# An antibody Fv against a Rhizobium phage tail assembly protein

The starting design is an antibody Fv whose VH and VL domains both rest against the target, a phage tail assembly protein from Rhizobium.

Target sequence, possibly a single domain: MTEVVRLTLSKPVTHNEIAYSDLTFREATVGDFMAGDQFKGEISQNVAVLSAISDVPIPAFKKICAADYRRILDATKDILGNA

Starting design: VH: QVQLVQSGAEVKKPGSSVKVSCKASGYTFTDYNIHWVRQAPGQGLEWIGYIWIFGGRSEYNQKFKDKATITADESTNTAYMELSSLRSEDTAVYYCARGNGALHYWGQGTLVTVSS VL: DIQMTQSPSTLSASVGDRVTITCSASSSTKTVHWYQQKPGKAPKLLIYTVDKLLSGVPARFSGSGSGTEFTLTISSLQPDDFATYYCHQSYSGLSTFGQGTKVEVK

The predicted pose of the binder on its target:
């Protein structure tokens, strides 16, 4: 069983009729980080990786408020390996 | 409007292979995963695997790791599942479905019949 | 791998009955979804993430649960609700379905 980080958004987001509020992130692999290499900019790269290791598609992730995004980064930093 | 349209029914002999297609429309193809799920006659749903189209990586149920190969072609917005070394117990309806967690949109299903 | 055990396998009920279907996960999860399937049709998503009702699904359907135990409830069964129901656990795309519960006319 891989390491899991769980986080509840303070402001749930809805995309394509699916609401996202309780998120689960697995440990990232090098392959997940390579998905981020297709983007310029730290935020876009992080979102690609975080989407790859969760059930949250990129367009839904883009709707997450900045405060919750910061909470996600803080909660996932150990499983991302300070990427 | 999101649609997943699958290729037509196939009749195959044991030992052969089959490639089922799933053409997506109505959304940005790389934004979501495509899953494959089978259902043998009178049986329940069985998850085969998925492709993370954005990252080009497929993951499989361990049961199907040596049976199924899941790919996608971004230029045609089409996902594929190839089944090898077909046996009679592989007779089933095969569905593609879009989702990163819950599977909201499903194809119409493709019946694959394996008989000698 | 998380295994999902669904019960009962078959449930006989009448229109107006309250129907409850349970699903047990082999380990704790929050990402359980419920589907309805009628013969010859693809499954239809009803409830996602334990208790969230998909738009367009009748309010008589509800989901609940936590940890390893999850339920789908139909508060007053309608003729359109005779079908097979599946629970589904997801984890970063990886998936497991329960074996299904057929709800049939008593």
């Amino acid at each position: 069983m891989t390491e899991v980080v769980r986080l509840t958004l303070s402001k749930p987001v809805t995309h394509n009729e699916i609401a996202y509020s309780d998120l689960t992130f697995r440990e990232a692999t090098v392959g997940d980080f390579m998905a981020g290499d297709q983007f310029k900019g730290e935020i876009s790269q992080n979102v690609a990786v975080l989407s790859a290791i969760s059930d949250v598609p990129i367009p839904a992730f883009k709707k997450i408020c900045a405060a919750d995004y910061r909470r996600i980064l803080d909660a996932t930093k150990d499983i991302l390996g300070n990427a | 409007q999101v649609q997943l349209v699958q290729s037509g029914a196939e009749v195959k002999k044991p030992g052969s292979s089959v490639k089922v297609s799933c053409k997506a429309s109505g959304y940005t193809f790389t934004d979501y995963n495509i899953h494959w799920v089978r259902q043998a006659p009178g049986q329940g749903l069985e998850w085969i695997g998925y492709i993370w189209i954005f990252g080009g990586r497929s993951e499989y149920n361990q049961k199907f790791k040596d049976k199924a190969t899941i790919t996608a072609d971004e230029s045609t917005n089409t996902a594929y599942m190839e089944l090898s070394s077909l046996r009679s117990e592989d007779t089933a309806v095969y569905y593609c479905a879009r989702g990163n967690g819950a599977l909201h949109y499903w194809g119409q299903g493709t019946l694959v019949t394996v008989s000698s | 791998d998380i295994q999902m055990t669904q019960s009962p396998s078959t449930l006989s009920a009448s229109v107006g009955d309250r129907v409850t279907i349970t699903c047990s996960a082999s380990s704790s999860t929050k990402t359980v979804h419920w589907y309805q399937q009628k013969p010859g049709k693809a499954p239809k998503l009803l409830i996602y993430t334990v208790d969230k009702l998909l738009s367009g699904v009748p309010a008589r359907f509800s989901g609940s649960g936590s940890g390893t135990e999850f339920t789908l409830t139909i508060s007053s069964l309608q003729p359109d609700d005779f079908a097979t129901y599946y629970c589904h656990q997801s984890y970063s795309g990886l998936s497991t379905f329960g074996q299904g519960t057929k709800v049939e006319v008593k």

Numbering is sequential along each chain. Binder residues carry VH or VL, and all others belong to the target. Every structure and outcome here comes from a model's prediction, with nothing measured by experiment.

VH Trp52 and VH Phe54 lie against the helices bearing Ala35, Ala48 and Ala52. VH Tyr32 hydrogen-bonds to His15 and Asn16, while VH Asn100 rests on Asp55 and Pro57. VL Tyr48 meets Glu17 to Ala19, and CDR-L3 reaches Val4, Thr24 and Arg26. Each design is made from the running best and compared with it.

## The VL loops and CDR-H2

What happens with VL leucine 54 to proline and VL glycine 93 to glutamate?

Prediction: The design is predicted to bind worse and is set aside. VL Leu54 rests on Glu17 and VL Gly93 grazes Asp55, but the variant has no reliable pose. Proline may strain its loop, or glutamate may repel Asp55.

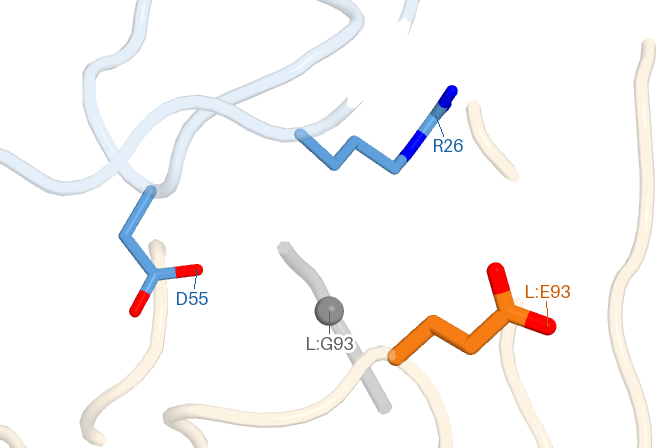
VL glycine 93 to glutamate near Arg26 and Asp55, laid onto the earlier pose, with the old side chain gray, the new one orange and target residues blue. Here and below, any dashes link polar atoms that lie close in one sampled model; the text goes by what most predictions agree on, which may be fewer bonds.

How about VH phenylalanine 54 to leucine with VL lysine 30 to phenylalanine?

Prediction: The pair is predicted to strengthen binding greatly and becomes the running best. VH Leu54 keeps Phe39, gives up Ala35, Ala48 and Ile58, and hydrogen-bonds to Gln38 through its backbone. VL Phe30 covers Val4 and Arg6, where lysine only brushed Arg6, and VL Lys52 gains a salt bridge to Asp22. Exchanging a positive charge for a ring beside arginine plausibly helps, though neither replacement is tested alone.

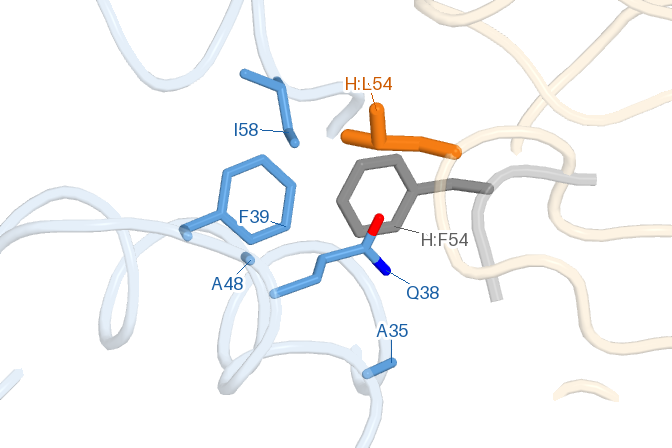
VH phenylalanine 54 to leucine, with Ala35, Gln38, Phe39, Ala48 and Ile58.

What follows from VH aspartate 31 to asparagine, VH leucine 54 to isoleucine and VL leucine 54 to phenylalanine?

Prediction: This design underperforms badly in silico and is dropped. VH Asn31 still meets Pro59, and VH Ile54 retains Gln38 and Phe39. VL Phe54 lies on Ile18 instead of Glu17, as does VH His104. Such modest changes do not explain the large loss.

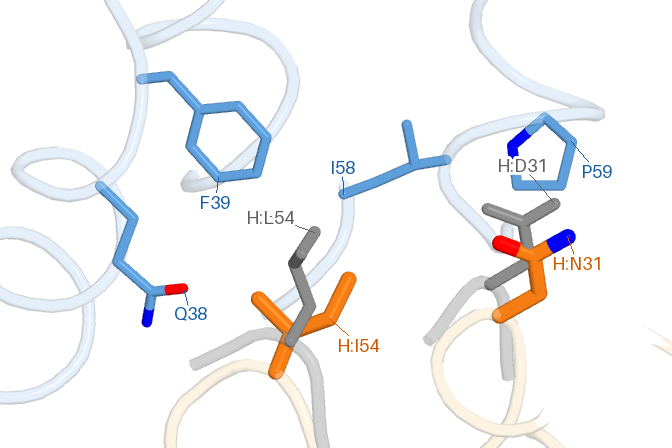
VH leucine 54 to isoleucine and VH aspartate 31 to asparagine, with Gln38, Phe39, Ile58 and Pro59.

## The VH loops around Asp55 and Pro57

Where do VH tyrosine 32 to serine and VH glycine 55 to asparagine lead?

Prediction: They are predicted to impair binding severely, and neither is kept. VH Tyr32 bonds to His15 and Asn16 while lying on Pro57 and Pro59, a span serine probably cannot cover. VH Gly55 skims Ala35 and Gln38, where a side chain may be awkward. No dependable pose emerges.

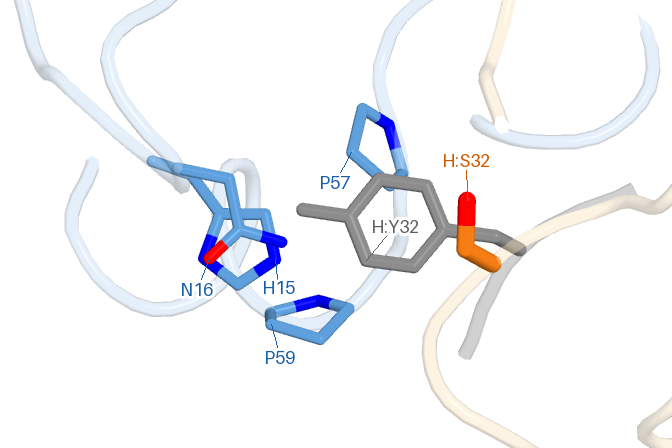
VH tyrosine 32 to serine, with His15, Asn16, Pro57 and Pro59.

And VH tyrosine 32 to lysine, VH leucine 54 to methionine and VL serine 92 to aspartate?

Prediction: The design is far inferior by the score, so the running best stands. The model cannot place it with confidence. Lysine has length but no flat face for the prolines, making the missing ring a shared suspect with the previous design. Altering VH Leu54 on Phe39, or VL Ser92 near Met1 and Arg26, could also contribute.

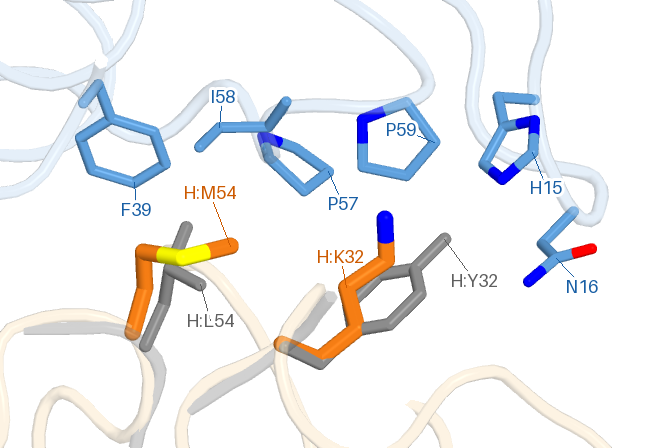
VH tyrosine 32 to lysine and VH leucine 54 to methionine, laid onto the earlier pose, with His15, Asn16, Phe39 and Pro57.

What of VH asparagine 100 to serine with VL serine 92 to glycine?

Prediction: The pair is predicted to bind much worse and is discarded. Serine may fit Asp55 and Pro57 less well than VH Asn100, and glycine may loosen CDR-L3. Without a trustworthy pose, the cause stays open.

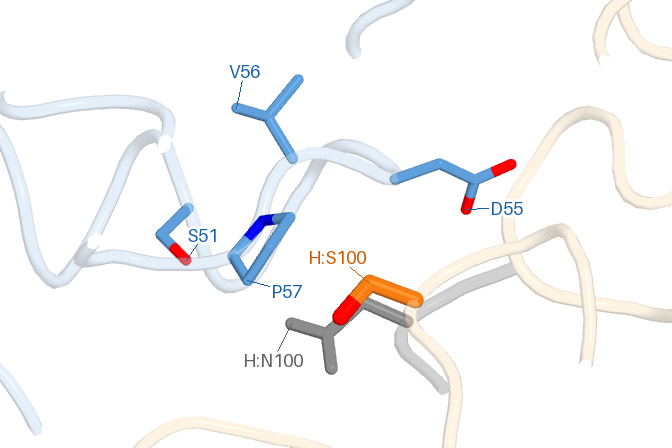
VH asparagine 100 to serine, with Ser51, Asp55, Val56 and Pro57.

How does a design fare with VH asparagine 100 to glycine, VH histidine 104 to glutamine and VL threonine 31 to glutamate?

Prediction: It outperforms the running best in silico and takes its place. The pose shifts, and the backbone of VH Gly100 bonds to Tyr20 and Asp55, perhaps because having no side chain allows a closer approach. VH Asn33 gains bonds to Ala52 and Asp55, and VH Asp31 pairs backbones with Ile58. VH Gln104 gives up histidine's bond to Glu17, VL Glu31 makes only glancing contact, and the salt bridge to Asp22 disappears. The gain belongs to the three replacements together.

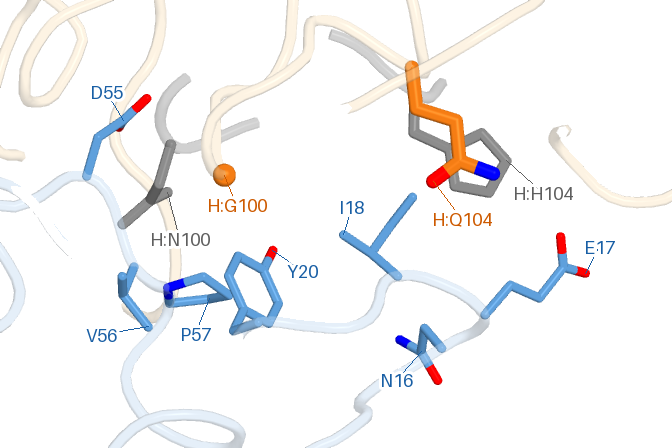
VH asparagine 100 to glycine and VH histidine 104 to glutamine, with Glu17, Tyr20, Asp55 and Pro57.

## The surface around Arg26 and Ala52

What comes of VH asparagine 33 to methionine and VH tyrosine 50 to asparagine?

Prediction: They are predicted to weaken binding sharply and are left behind, with no convincing pose. Methionine cannot donate the hydrogen bonds VH Asn33 makes to Asp55 and the Ala52 backbone. Asparagine is probably too short to link Arg26 and Ala52 as VH Tyr50 does.

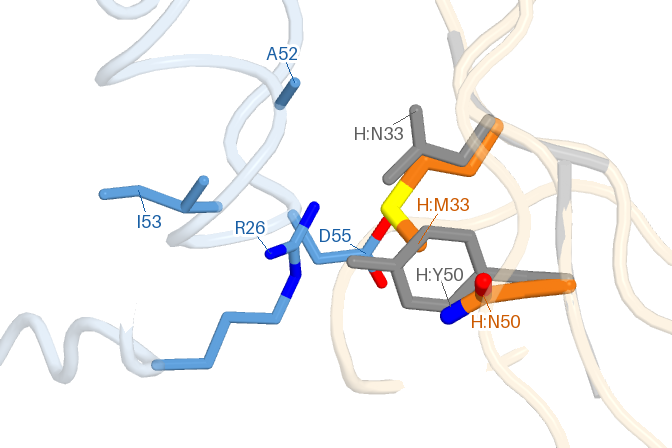
VH asparagine 33 to methionine and VH tyrosine 50 to asparagine, laid onto the earlier pose, with Arg26, Ala52, Ile53 and Asp55.

What if we take VH tyrosine 50 to arginine and VL serine 92 to alanine?

Prediction: The design is predicted to bind far worse and is not kept. Its pose is uncertain. Arginine puts a positive charge where tyrosine bonds to Arg26, which may repel it. Alanine removes the hydroxyl of VL Ser92, which in the shifted pose bonds to Thr24, Phe25, Arg26 and Ile53. Either could matter.

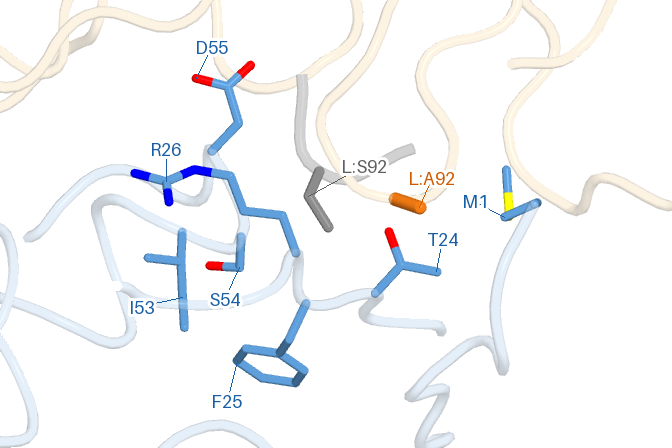
VL serine 92 to alanine, laid onto the earlier pose, with Thr24, Phe25, Arg26 and Ile53.

And VL tyrosine 91 to arginine with VL serine 92 to alanine?

Prediction: This pair is predicted to improve binding and becomes the running best. VL Arg91 stays on Val4 and bonds to the Thr2 backbone, replacing tyrosine's bonds to Val5 and Phe25. VL Ala92 keeps a backbone bond to Thr24 and nestles against Thr24, Phe25 and Arg26. The hydroxyl is thus dispensable here, which casts suspicion on VH Arg50 in the previous design.

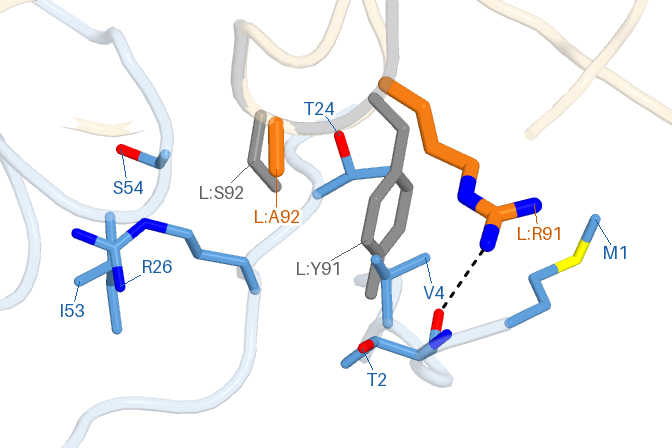
VL serine 92 to alanine and VL tyrosine 91 to arginine, with Thr2, Val4, Thr24 and Arg26.

What about VH tyrosine 50 to aspartate and VL leucine 94 to phenylalanine?

Prediction: The design falls far below the running best in silico and is abandoned, lacking a credible pose. Aspartate complements Arg26 in charge but may lack the reach, while phenylalanine may crowd that arginine where VL Leu94 lay. Every design without VH Tyr50 does poorly, though each carries a second replacement.

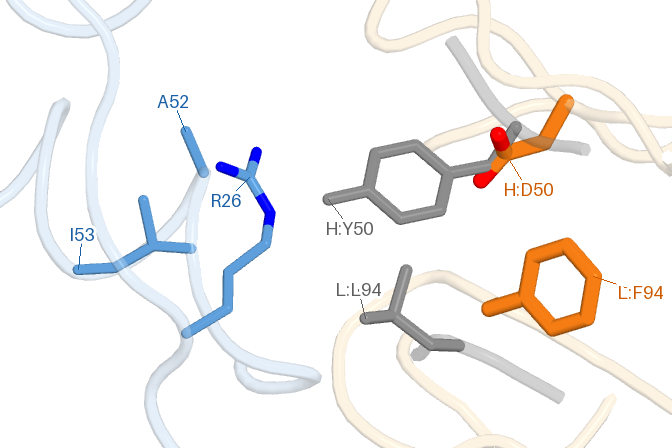
VH tyrosine 50 to aspartate and VL leucine 94 to phenylalanine, with Arg26, Ala52 and Ile53.

How do VH asparagine 33 to histidine and VH tryptophan 52 to phenylalanine compare?

Prediction: The design is superior by the score, and both are carried forward. VH His33 preserves the bonds to Ala52 and Asp55 and adds packing on both. VH Phe52 keeps Ala35 and Ala52, exchanging Asp32, Ala48 and Val49 for Ser51 and Ile58. VH Leu54 now touches Ala35. A snugger fit may outweigh the lost bonds from VH Tyr50 to Ala52 and VH Leu54 to Gln38.

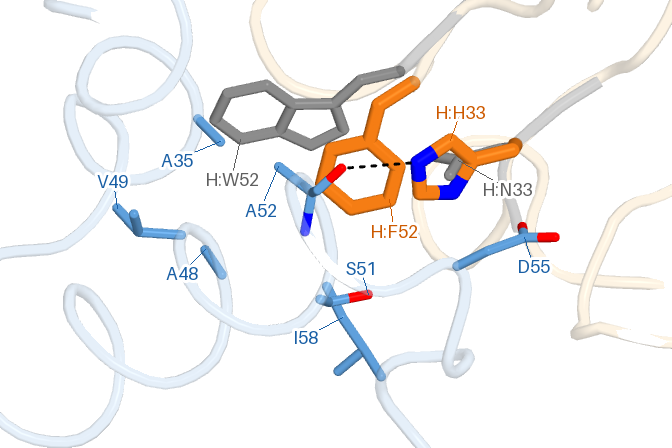
VH tryptophan 52 to phenylalanine and VH asparagine 33 to histidine, with Ala35, Ser51, Ala52, Asp55 and Ile58.

## CDR-H3 and its surroundings

What results from VH glycine 55 to isoleucine and VH arginine 98 to alanine?

Prediction: The pair is predicted to impair binding heavily and is rejected. VH Ile55 adds packing on Ala35 and Gln38, and VH Ala98 loses arginine's faint contact with Asn16. Despite new bonds to Asn16 and Asp22 elsewhere, VH Asp31 releases Ile58 and VH Tyr32 its bond to His15. VH Arg98 may support the loops from within, or the added bulk may displace them.

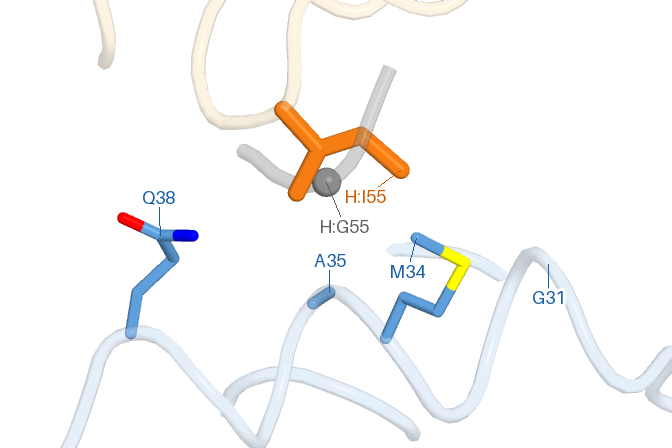
VH glycine 55 to isoleucine, with Gly31, Met34, Ala35 and Gln38.

And VH glycine 99 to histidine with VL tyrosine 48 to glutamate?

Prediction: The design is predicted to bind worse, leaving the running best unchanged. VH His99 bonds to Asp55, which glycine only grazed, but the backbones of VH Gly100 and VH Gly101 lose their bonds to it. VL Glu48 gives up the Glu17 bond and the packing on Ala19. The new side-chain bond seems a poor trade for that backbone grip.

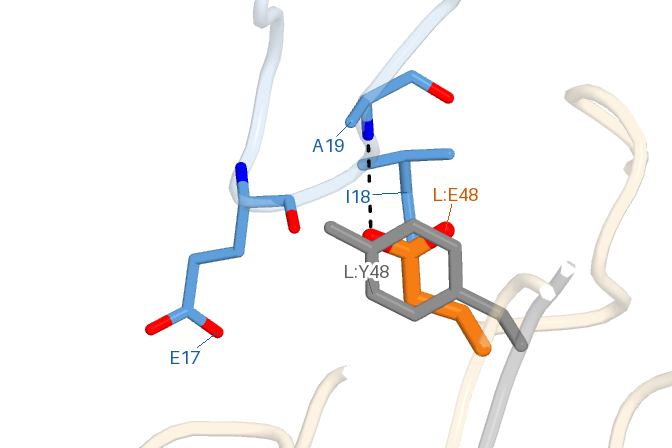
VL tyrosine 48 to glutamate, with Glu17, Ile18 and Ala19.

What happens with VH phenylalanine 52 to tyrosine and VH glycine 100 to aspartate?

Prediction: The design is much inferior by the score and is passed over, with no settled pose. Aspartate brings bulk and like charge to where the backbone meets Asp55. Tyrosine adds a hydroxyl to a largely nonpolar patch. Either may be responsible.

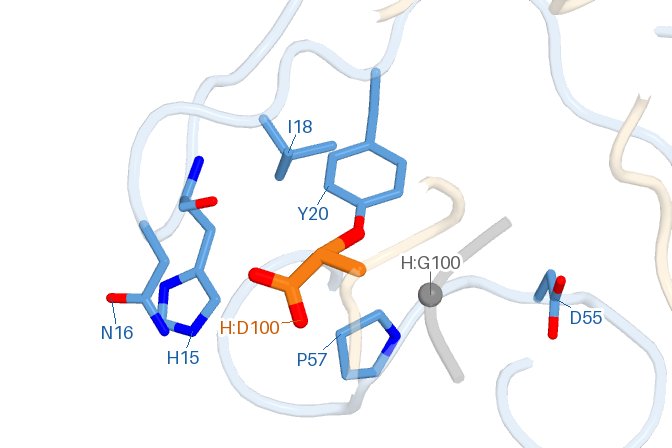
VH glycine 100 to aspartate, with Tyr20, Asp55 and Pro57.

## What the target asks of a binder

The best design overall is the one that introduced VH His33 and VH Phe52. It also carries VH Leu54, VH Gly100, VH Gln104, VL Phe30, VL Glu31, VL Arg91 and VL Ala92. It is predicted to bind far better than the start, with a confidently modelled interface.

Final design: VH: QVQLVQSGAEVKKPGSSVKVSCKASGYTFTDYHIHWVRQAPGQGLEWIGYIFILGGRSEYNQKFKDKATITADESTNTAYMELSSLRSEDTAVYYCARGGGALQYWGQGTLVTVSS VL: DIQMTQSPSTLSASVGDRVTITCSASSSTFEVHWYQQKPGKAPKLLIYTVDKLLSGVPARFSGSGSGTEFTLTISSLQPDDFATYYCHQSRAGLSTFGQGTKVEVK

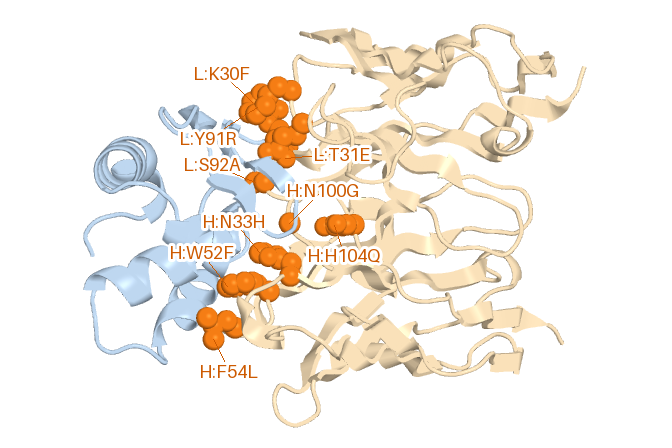
The whole final complex, with the target pale blue, the binder pale orange and side chains that differ from the start as orange spheres.

With the caution that replacements always came in groups, the predictions favor surrounding Asp55 with hydrogen-bond donors: VH His33, VH His35 and the bare backbones of VH Gly100 and VH Gly101. They favor moderately sized hydrophobic residues, VH Phe52 and VH Leu54, against Ala35, Phe39, Ala52 and Ile58. Tyrosine suits VH 32 by His15 and Pro57, VH 50 by Arg26, and VL 48 by Glu17 to Ala19. Along the target's strands, they favor a ring at VL 30, arginine at VL 91 and a small alanine at VL 92.

The predictions discourage replacing those tyrosines, adding side chains at VH 55 or VH 99, and placing negative charge beside Asp55.